# Mutating a minibinder against a Eucalyptus pectinesterase inhibitor domain-containing protein

Target sequence: MLNVTTAEAADTLSYIKALVKRKVDPAEAKPLEYCAGLYSPMARLTLPLAAKALIQGRYRFADYRLAEAAMQPPTCEGRFGGAVESPLTDRNVLAHDLCAVSMDIVNQLMKG

Starting binder, 66 residues: MSALAKRLFKRLKKFIEKNKGNPKIINIFKKAVKKFLRKTKGKKDKDKRKFLRKLLKVIEKVQKSA

Predicted structure:
Amino acid sequence: MLNVTTAEAADTLSYIKALVKRKVDPAEAKPLEYCAGLYSPMARLTLPLAAKALIQGRYRFADYRLAEAAMQPPTCEGRFGGAVESPLTDRNVLAHDLCAVSMDIVNQLMKG
Amino acid sequence: MSALAKRLFKRLKKFIEKNKGNPKIINIFKKAVKKFLRKTKGKKDKDKRKFLRKLLKVIEKVQKSA
């Protein structure tokens, strides 16, 4: 499950970078660059650390890293507020929901 | 969007098939999907519910063939 979540976060990062290259207006590009700064460590560090912890049976540590990752998509979405409609809403919802499903799986493992 | 949903479904189907030899993992994932489906009962979530039900059918098919 975490491999799927990590792959989706990486795809979203790539999508953000492609959108930034197409934007001439800094008012549209800056929120996208902010989101790239959230998704890059999420995909490259936070989610891989959660996956490593899960393999090691460190379920509480995996849960902590997943909660950290789960906050990044809503934080990205909130950067667009007001004047600029987010082009990332569907991807932010998806990334957050995948983290939430992953956390539920980890919680089930902790109880078992 | 449909293209995004199709890519995600393909990845999740591959995950399910890769883990078909581990009934504990498949059952845990099934429970998580059912919980998420229960939370998505609004009319604006119609496409999400359809996606989740289709995913449950894939899970159940793998469970029967395991």
């Amino acid at each position: 499950m975490l491999n799927v979540t990590t792959a989706e976060a990486a795809d979203t990062l790539s999508y953000i970078k492609a959108l930034v290259k197409r934007k001439v207006d800094p008012a549209e590009a800056k929120p996208l660059e902010y989101c790239a700064g959230l998704y890059s460590p999420m995909a490259r560090l936070t989610l891989p650390l959660a996956a490593k912890a899960l393999i090691q049976g460190r379920y509480r540590f995996a849960d902590y890293r997943l909660a950290e990752a789960a906050m990044q998509p809503p934080t990205c979405e909130g950067r667009f507020g007001g004047a600029v409609e987010s082009p990332l809403t569907d991807r932010n919802v998806l990334a957050h929901d995948l983290c939430a499903v992953s956390m539920d799986i980890v919680n089930q493992l902790m109880k078992g | 969007m449909s293209a995004l949903a199709k890519r995600l479904f393909k990845r999740l189907k591959k995950f399910i098939e890769k883990n078909k030899g581990n009934p504990k993992i498949i059952n845990i994932f099934k429970k998580a999907v059912k919980k998420f489906l229960r939370k998505t009962k609004g009319k604006k979530d119609k496409d999400k519910r359809k996606f989740l039900r289709k995913l449950l059918k894939v899970i159940e098919k793998v469970q029967k063939s395991a």

The target site is mostly helical. Hydrophobic residues, including Met1, Val4, Leu94, Val101 and Ile105, lie among the acidic Glu8, Asp11, Asp90, Asp97 and Asp104. The binder starts with helix 1 against the target's N-terminal region and Leu94, helix 2 along the stretch from target Asp97 to Leu109, and Lys48 of helix 3 paired with target Asp97.

All structures and binding outcomes here come from prediction, not experiment. Each variant is made from, and compared with, the best design so far, called the working design.

## Leu4His and Asp45His

In the Leu4His/Asp45His variant, predicted recognition of the target is far better. In helix 1, Leu4 lies against target Asp90, Arg91 and Leu94; histidine keeps Arg91 and hydrogen-bonds to target Glu8, plausibly suiting these charged surroundings. Binder loop position 45 makes no steady contact either way. The pose shifts, bringing binder Ile25 onto target Ile105 and breaking the salt bridges of binder Arg11. Both mutations are carried forward, their separate effects unknown.

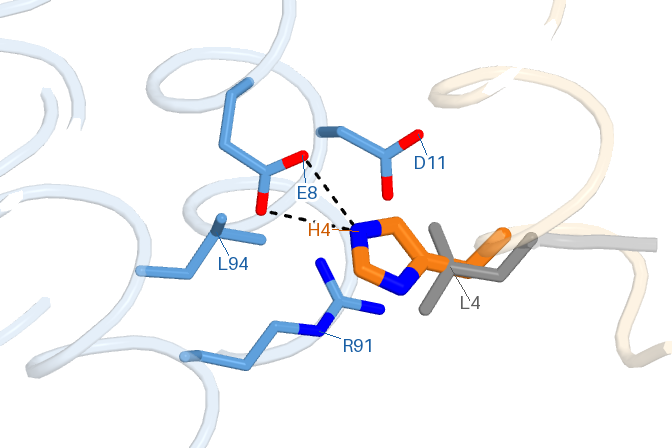
Leu4His near target Glu8, Asp11, Arg91 and Leu94, with the old binder laid onto the new pose (old side chain gray, new orange, target residues blue). The close-ups each come from a single predicted structure, whose polar contacts are dashed; some don't hold up in repeat predictions, and the text doesn't count them.

## Arg7Glu and Phe36Pro

The Arg7Glu/Phe36Pro variant, modelled with the target, is seemingly a much weaker binder. It cannot be placed reliably. In the working design, Arg7 forms a salt bridge with target Asp11 and Phe36 rests on target Asp97. Glutamate could repel Asp11, while proline could distort helix 2.

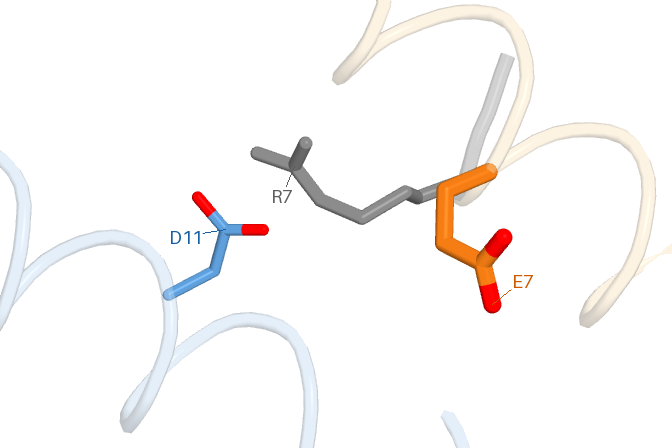
Arg7Glu beside target Asp11, with the variant laid onto the earlier pose.

## Arg7Leu

Arg7Leu in the binder is predicted to produce much looser binding than the working design. Leucine only grazes target Asp11 and cannot pair with its charge. Binder Arg11 picks up a salt bridge to Asp11, apparently without compensating. Arginine thus seems valuable at position 7 despite the nearby positive charge of target Arg91.

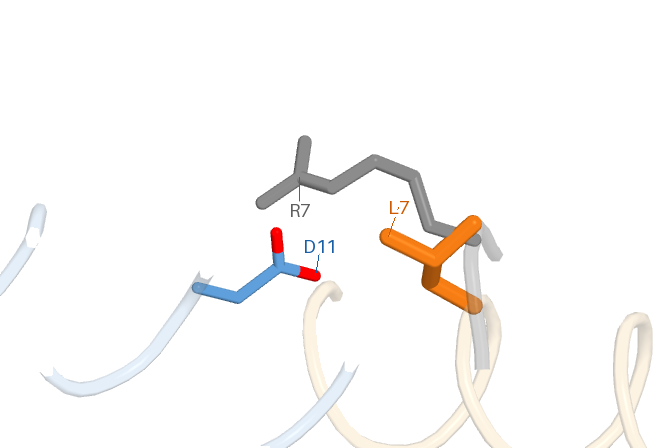
Arg7Leu beside target Asp11.

## Leu8Glu, Ile28His and Phe29Ser

Consider Leu8Glu with Ile28His and Phe29Ser. Predicted affinity is sharply lowered, and no dependable complex emerges. In the working design, Leu8 meets target Leu94, Ile28 meets target Asp104, Ile105 and Gln108, and Phe29 meets target Met1. Making all three polar probably strips away hydrophobic packing.

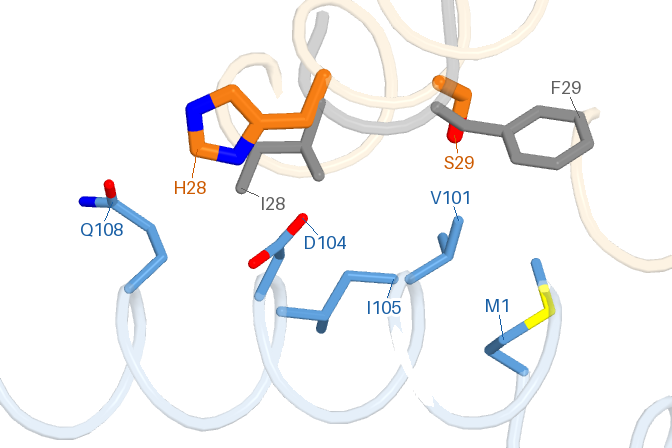
Ile28His and Phe29Ser laid onto the earlier pose, near target Met1, Val101, Asp104, Ile105 and Gln108.

## Leu8Lys, Ile25Val and Phe36Tyr

In the Leu8Lys/Ile25Val/Phe36Tyr variant, computed recognition is far poorer. The original side chains touch target Leu94, Ile105 and Asp97, respectively; the placement of their replacements is uncertain. Position 8 may tolerate neither charge beside a target leucine, although neither is tested alone.

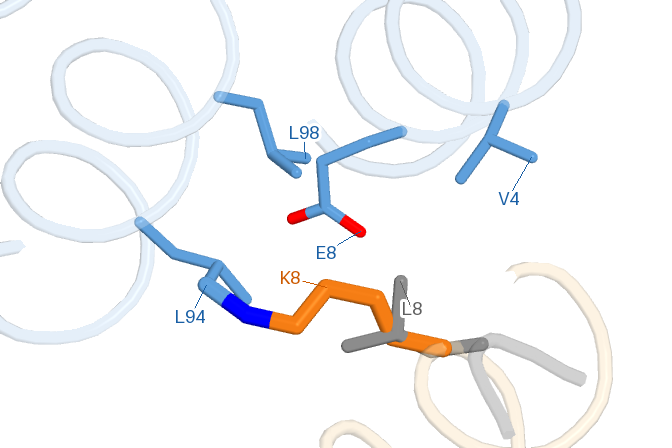
Leu8Lys among target Val4, Glu8, Leu94 and Leu98.

## Arg7Gln, Ile25Val and Phe36Ile

Modelled in the complex, the Arg7Gln/Ile25Val/Phe36Ile variant appears to bind much more weakly. The new side chains only brush target Asp11, Ile105 and Asp97, respectively. Losing the salt bridge is a likely cause, given Arg7Leu, and the shorter valine may add to the cost.

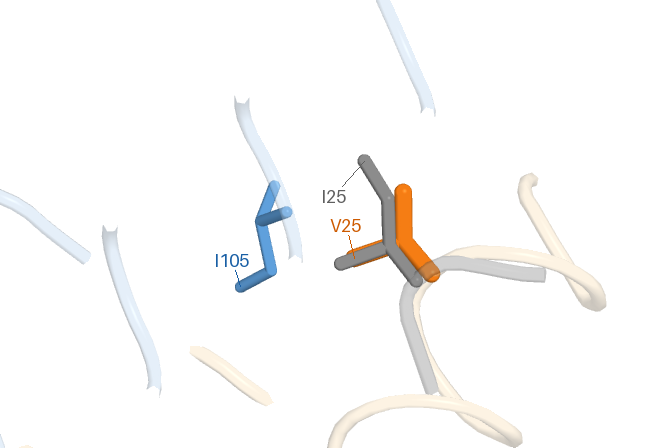
Ile25Val beside target Ile105.

## Ala32Val

Ala32Val produces much looser predicted binding. In helix 2, alanine scarcely reaches target Val101, whereas valine sits against it; elsewhere, binder Lys24 loses target Gln108. A β-branched residue is less favorable in a helix, but the contacts do not explain so large a drop.

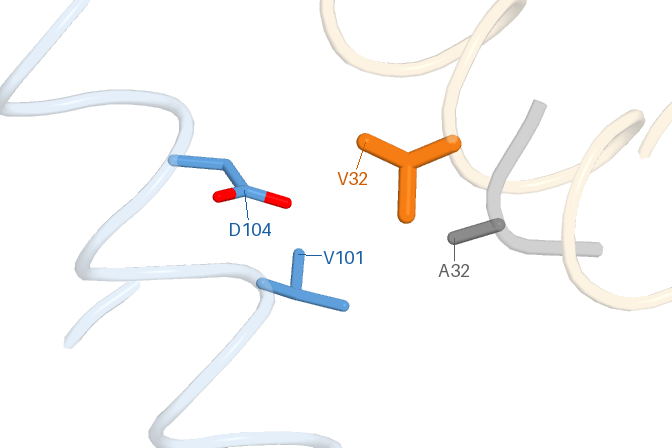
Ala32Val near target Val101 and Asp104.

## Arg7Tyr, Leu12Met and Ile25Met

Take Arg7Tyr with Leu12Met and Ile25Met. Expected affinity is greatly lowered, and the binder's position is unresolved. Tyrosine removes the charge that pairs with target Asp11. The flexible methionines may also fit less well than binder Leu12 against target Met1 and Val4, and binder Ile25 against target Ile105.

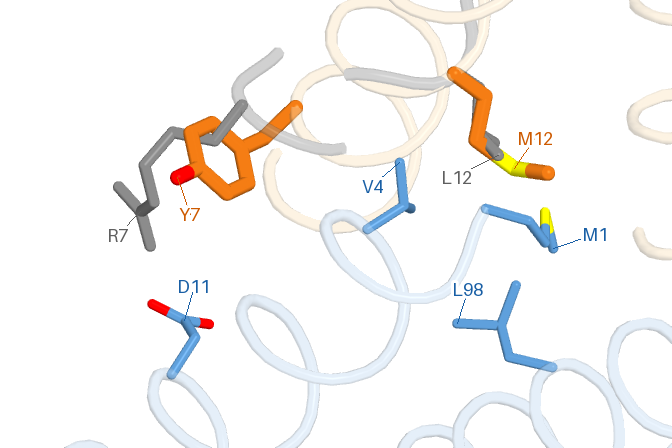
Leu12Met and Arg7Tyr near target Met1, Val4, Asp11 and Leu98.

## Phe36Ile

In the Phe36Ile variant, predicted recognition is better. Isoleucine keeps the ring's contact with target Asp97, and binder Phe29 now reaches target Val101. Perhaps the smaller side chain lets helix 2 settle more snugly. Phe36Ile joins the working design, showing that a losing combination, like the earlier one with Arg7Gln, can hide a useful mutation.

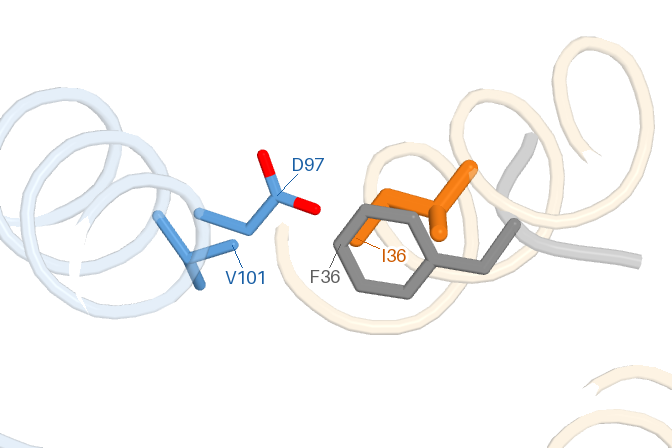
Phe36Ile near target Asp97 and Val101.

## His4Glu, Arg7His and His45Tyr

The modelled His4Glu/Arg7His/His45Tyr variant is seemingly a far weaker binder, with no trustworthy pose. Glutamate puts an acid where binder His4 hydrogen-bonds to target Glu8, and a mostly neutral histidine is unlikely to replace arginine opposite target Asp11. Binder His45 only skims target Asp90, so the tyrosine's role is unclear.

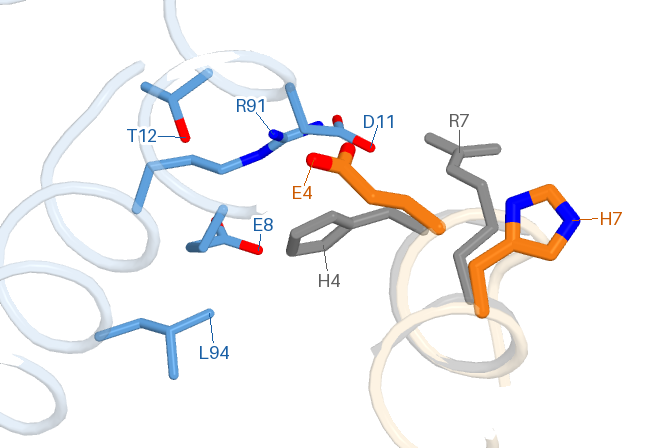
His4Glu and Arg7His laid onto the earlier pose, near target Glu8, Asp11 and Arg91.

## Phe29Leu

Phe29Leu, compared with the working design, produces roughly equivalent predicted binding. In helix 2, phenylalanine touches target Met1 and Val101, while leucine retains only Met1. The aromatic ring seems dispensable, but the working design keeps it at this step.

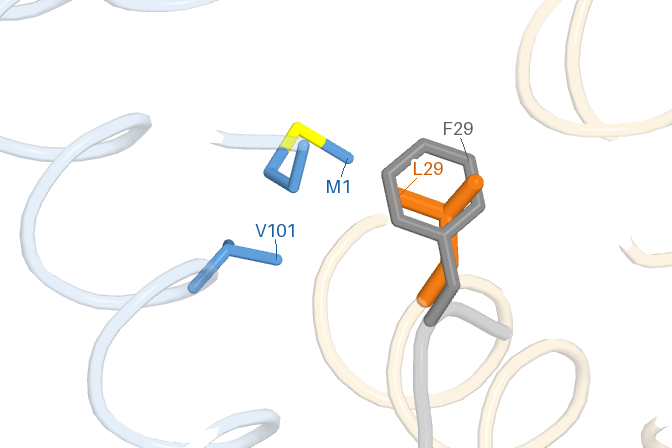
Phe29Leu near target Met1 and Val101.

## Leu12Tyr

Consider Leu12Tyr. Computed affinity is sharply lowered. Leu12, in helix 1, nestles against target Met1 and Val4, whereas the tyrosine variant finds no convincing fit. A bulky ring with a polar tip may be too much for this nonpolar patch.

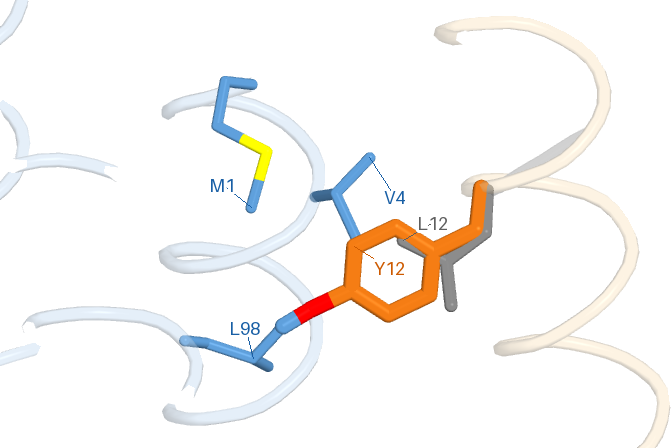
Leu12Tyr near target Met1, Val4 and Leu98.

## Lys48Met

In the Lys48Met variant, predicted recognition is far poorer. Lys48 of helix 3 now only grazes target Val93 and Asp97, while methionine lies against target Asp90, Val93 and Leu94. Binder Lys39 also gains a salt bridge to target Asp97, and binder His45 a hydrogen bond to target Asp90. These gains leave the result unexplained, though removing a positive charge near acids may matter.

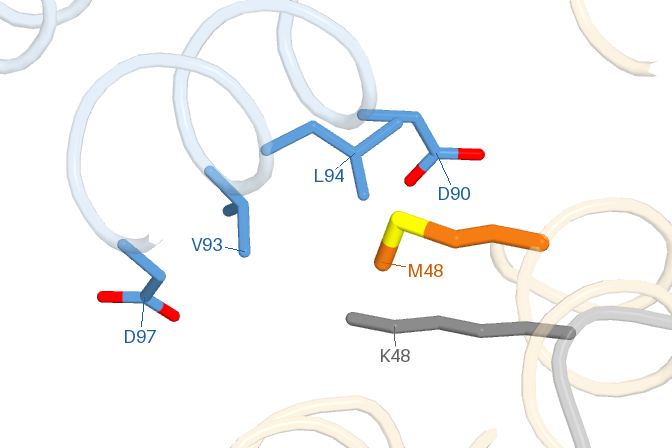
Lys48Met among target Asp90, Val93, Leu94 and Asp97.

## Ala32Arg, Lys39Arg and Lys48Met

The Ala32Arg/Lys39Arg/Lys48Met variant, modelled with the target, is seemingly a stronger binder. Where binder Ala32 meets only target Val101, arginine stretches across target Ala100 and Val101 and forms salt bridges with target Asp97 and Asp104. Binder position 39, previously without a steady partner, also pairs with Asp97, and Met48 repeats its packing.

All three are carried forward. The arginines may offset the charge lost at position 48, but neither is tested separately.

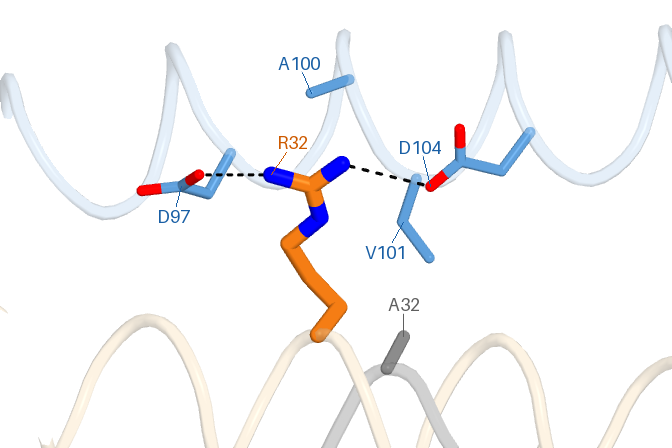
Ala32Arg among target Asp97, Ala100, Val101 and Asp104.

## Arg11Leu, Phe29Tyr and Arg32Leu

Together, Arg11Leu, Phe29Tyr and Arg32Leu produce much looser computed binding, with no reliable arrangement of the complex. Leucine cannot make the salt bridges of binder Arg32, and may not match the reach of binder Arg11 over target Val4 and Ala7. Tyrosine adds a hydroxyl where phenylalanine meets the target's nonpolar Met1 and Val101. Any of these could contribute.

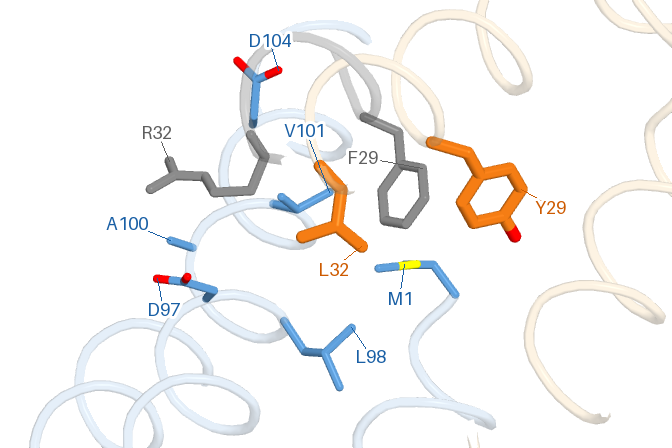
Arg32Leu and Phe29Tyr near target Met1, Asp97, Val101 and Asp104.

## Met48Thr and Leu52Tyr

Take Met48Thr with Leu52Tyr, both in helix 3. Predicted affinity is greatly lowered. Threonine trades methionine's packing for a hydrogen bond to target Asp90. Tyrosine rests on target Leu94, which leucine hardly reaches, and hydrogen-bonds to target Asp97. Contacts along helix 1 also rearrange. The new hydrogen bonds may not repay the lost packing and the cost of taking polar groups out of water.

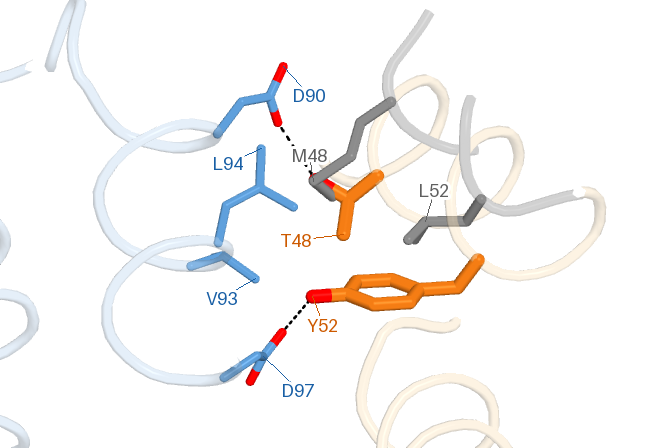
Met48Thr and Leu52Tyr near target Asp90, Val93, Leu94 and Asp97.

## Lys10Arg, Phe29Leu and Phe51Met

In the Lys10Arg/Phe29Leu/Phe51Met variant, predicted recognition is better. In helix 3, Met51 settles on target Leu94, which phenylalanine only brushes, and binder Leu8 regains that same partner. Binder Leu29 keeps target Val101 but leaves target Met1, while position 10 has no steady contact before or after.

Since Phe29Leu alone is about neutral in an earlier design, better packing around Leu94 is a plausible but unproven explanation. All three enter the working design.

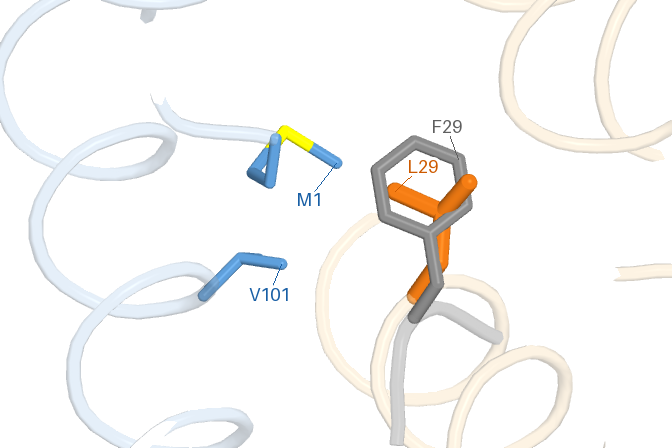
Phe29Leu beside target Met1 and Val101.

## Leu12Tyr in the updated design

Modelled in this new background, the Leu12Tyr variant appears to be a much weaker binder. Tyrosine keeps target Met1 but exchanges target Val4 for Leu98, and binder Leu29 loses target Val101. The larger ring probably disturbs neighboring packing, consistent with its earlier result. Leucine stays.

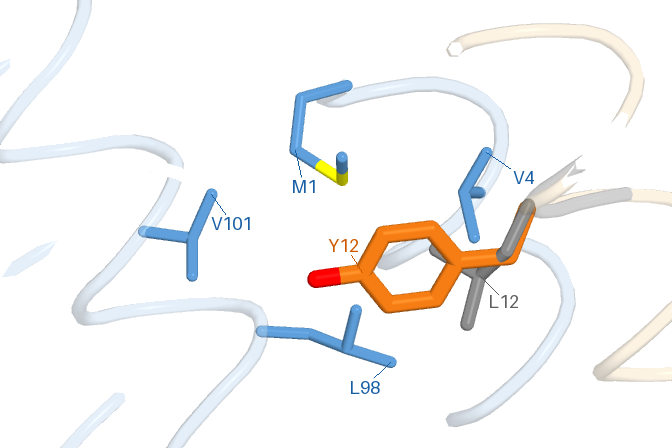
Leu12Tyr among target Met1, Val4, Leu98 and Val101.

## The final design

The best design overall carries Leu4His, Lys10Arg, Phe29Leu, Ala32Arg, Phe36Ile, Lys39Arg, Asp45His, Lys48Met and Phe51Met. It is predicted to bind far better than the start, and its interface is modelled with confidence.

Final sequence: MSAHAKRLFRRLKKFIEKNKGNPKIINILKKRVKKILRRTKGKKHKDMRKMLRKLLKVIEKVQKSA

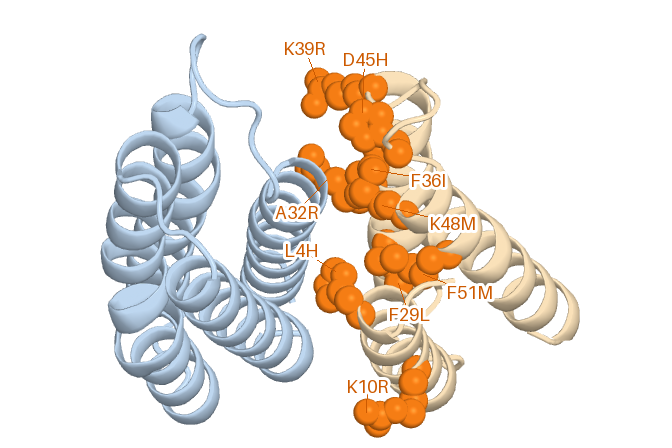
The final complex, with the target pale blue, the binder pale orange and side chains that differ from the start as orange spheres.

## What this target wants from a binder

The predictions favor hydrophobic, mostly aliphatic, side chains over the target's nonpolar patches. Binder Leu8, Met48 and Met51 surround target Leu94. Binder Leu12 covers target Met1 and Val4, with Phe15 helping at Met1. Along helix 2, Ile25 and Ile28 meet target Ile105, Leu29 meets target Val101, and Ile36 meets target Val93 and Asp97.

For the target's acids, they favor positive or hydrogen-bonding partners: binder Arg7 for Asp11, binder Arg32 for Asp104, and binder His4 and His45 for Glu8 and Asp90. Single mutations support Arg7, Leu12 and Ile36 most directly. The other preferences rest largely on contacts and combinations, and Met48 is favored only when it arrives with Arg32 and Arg39.

The predictions argue against removing the charge at binder position 7, or placing tyrosine at 12 or valine at 32. Less directly, they discourage charge at 8, acids facing target acids, and proline in helix 2. Added contacts alone are a poor guide, since several variants gain them while losing predicted affinity.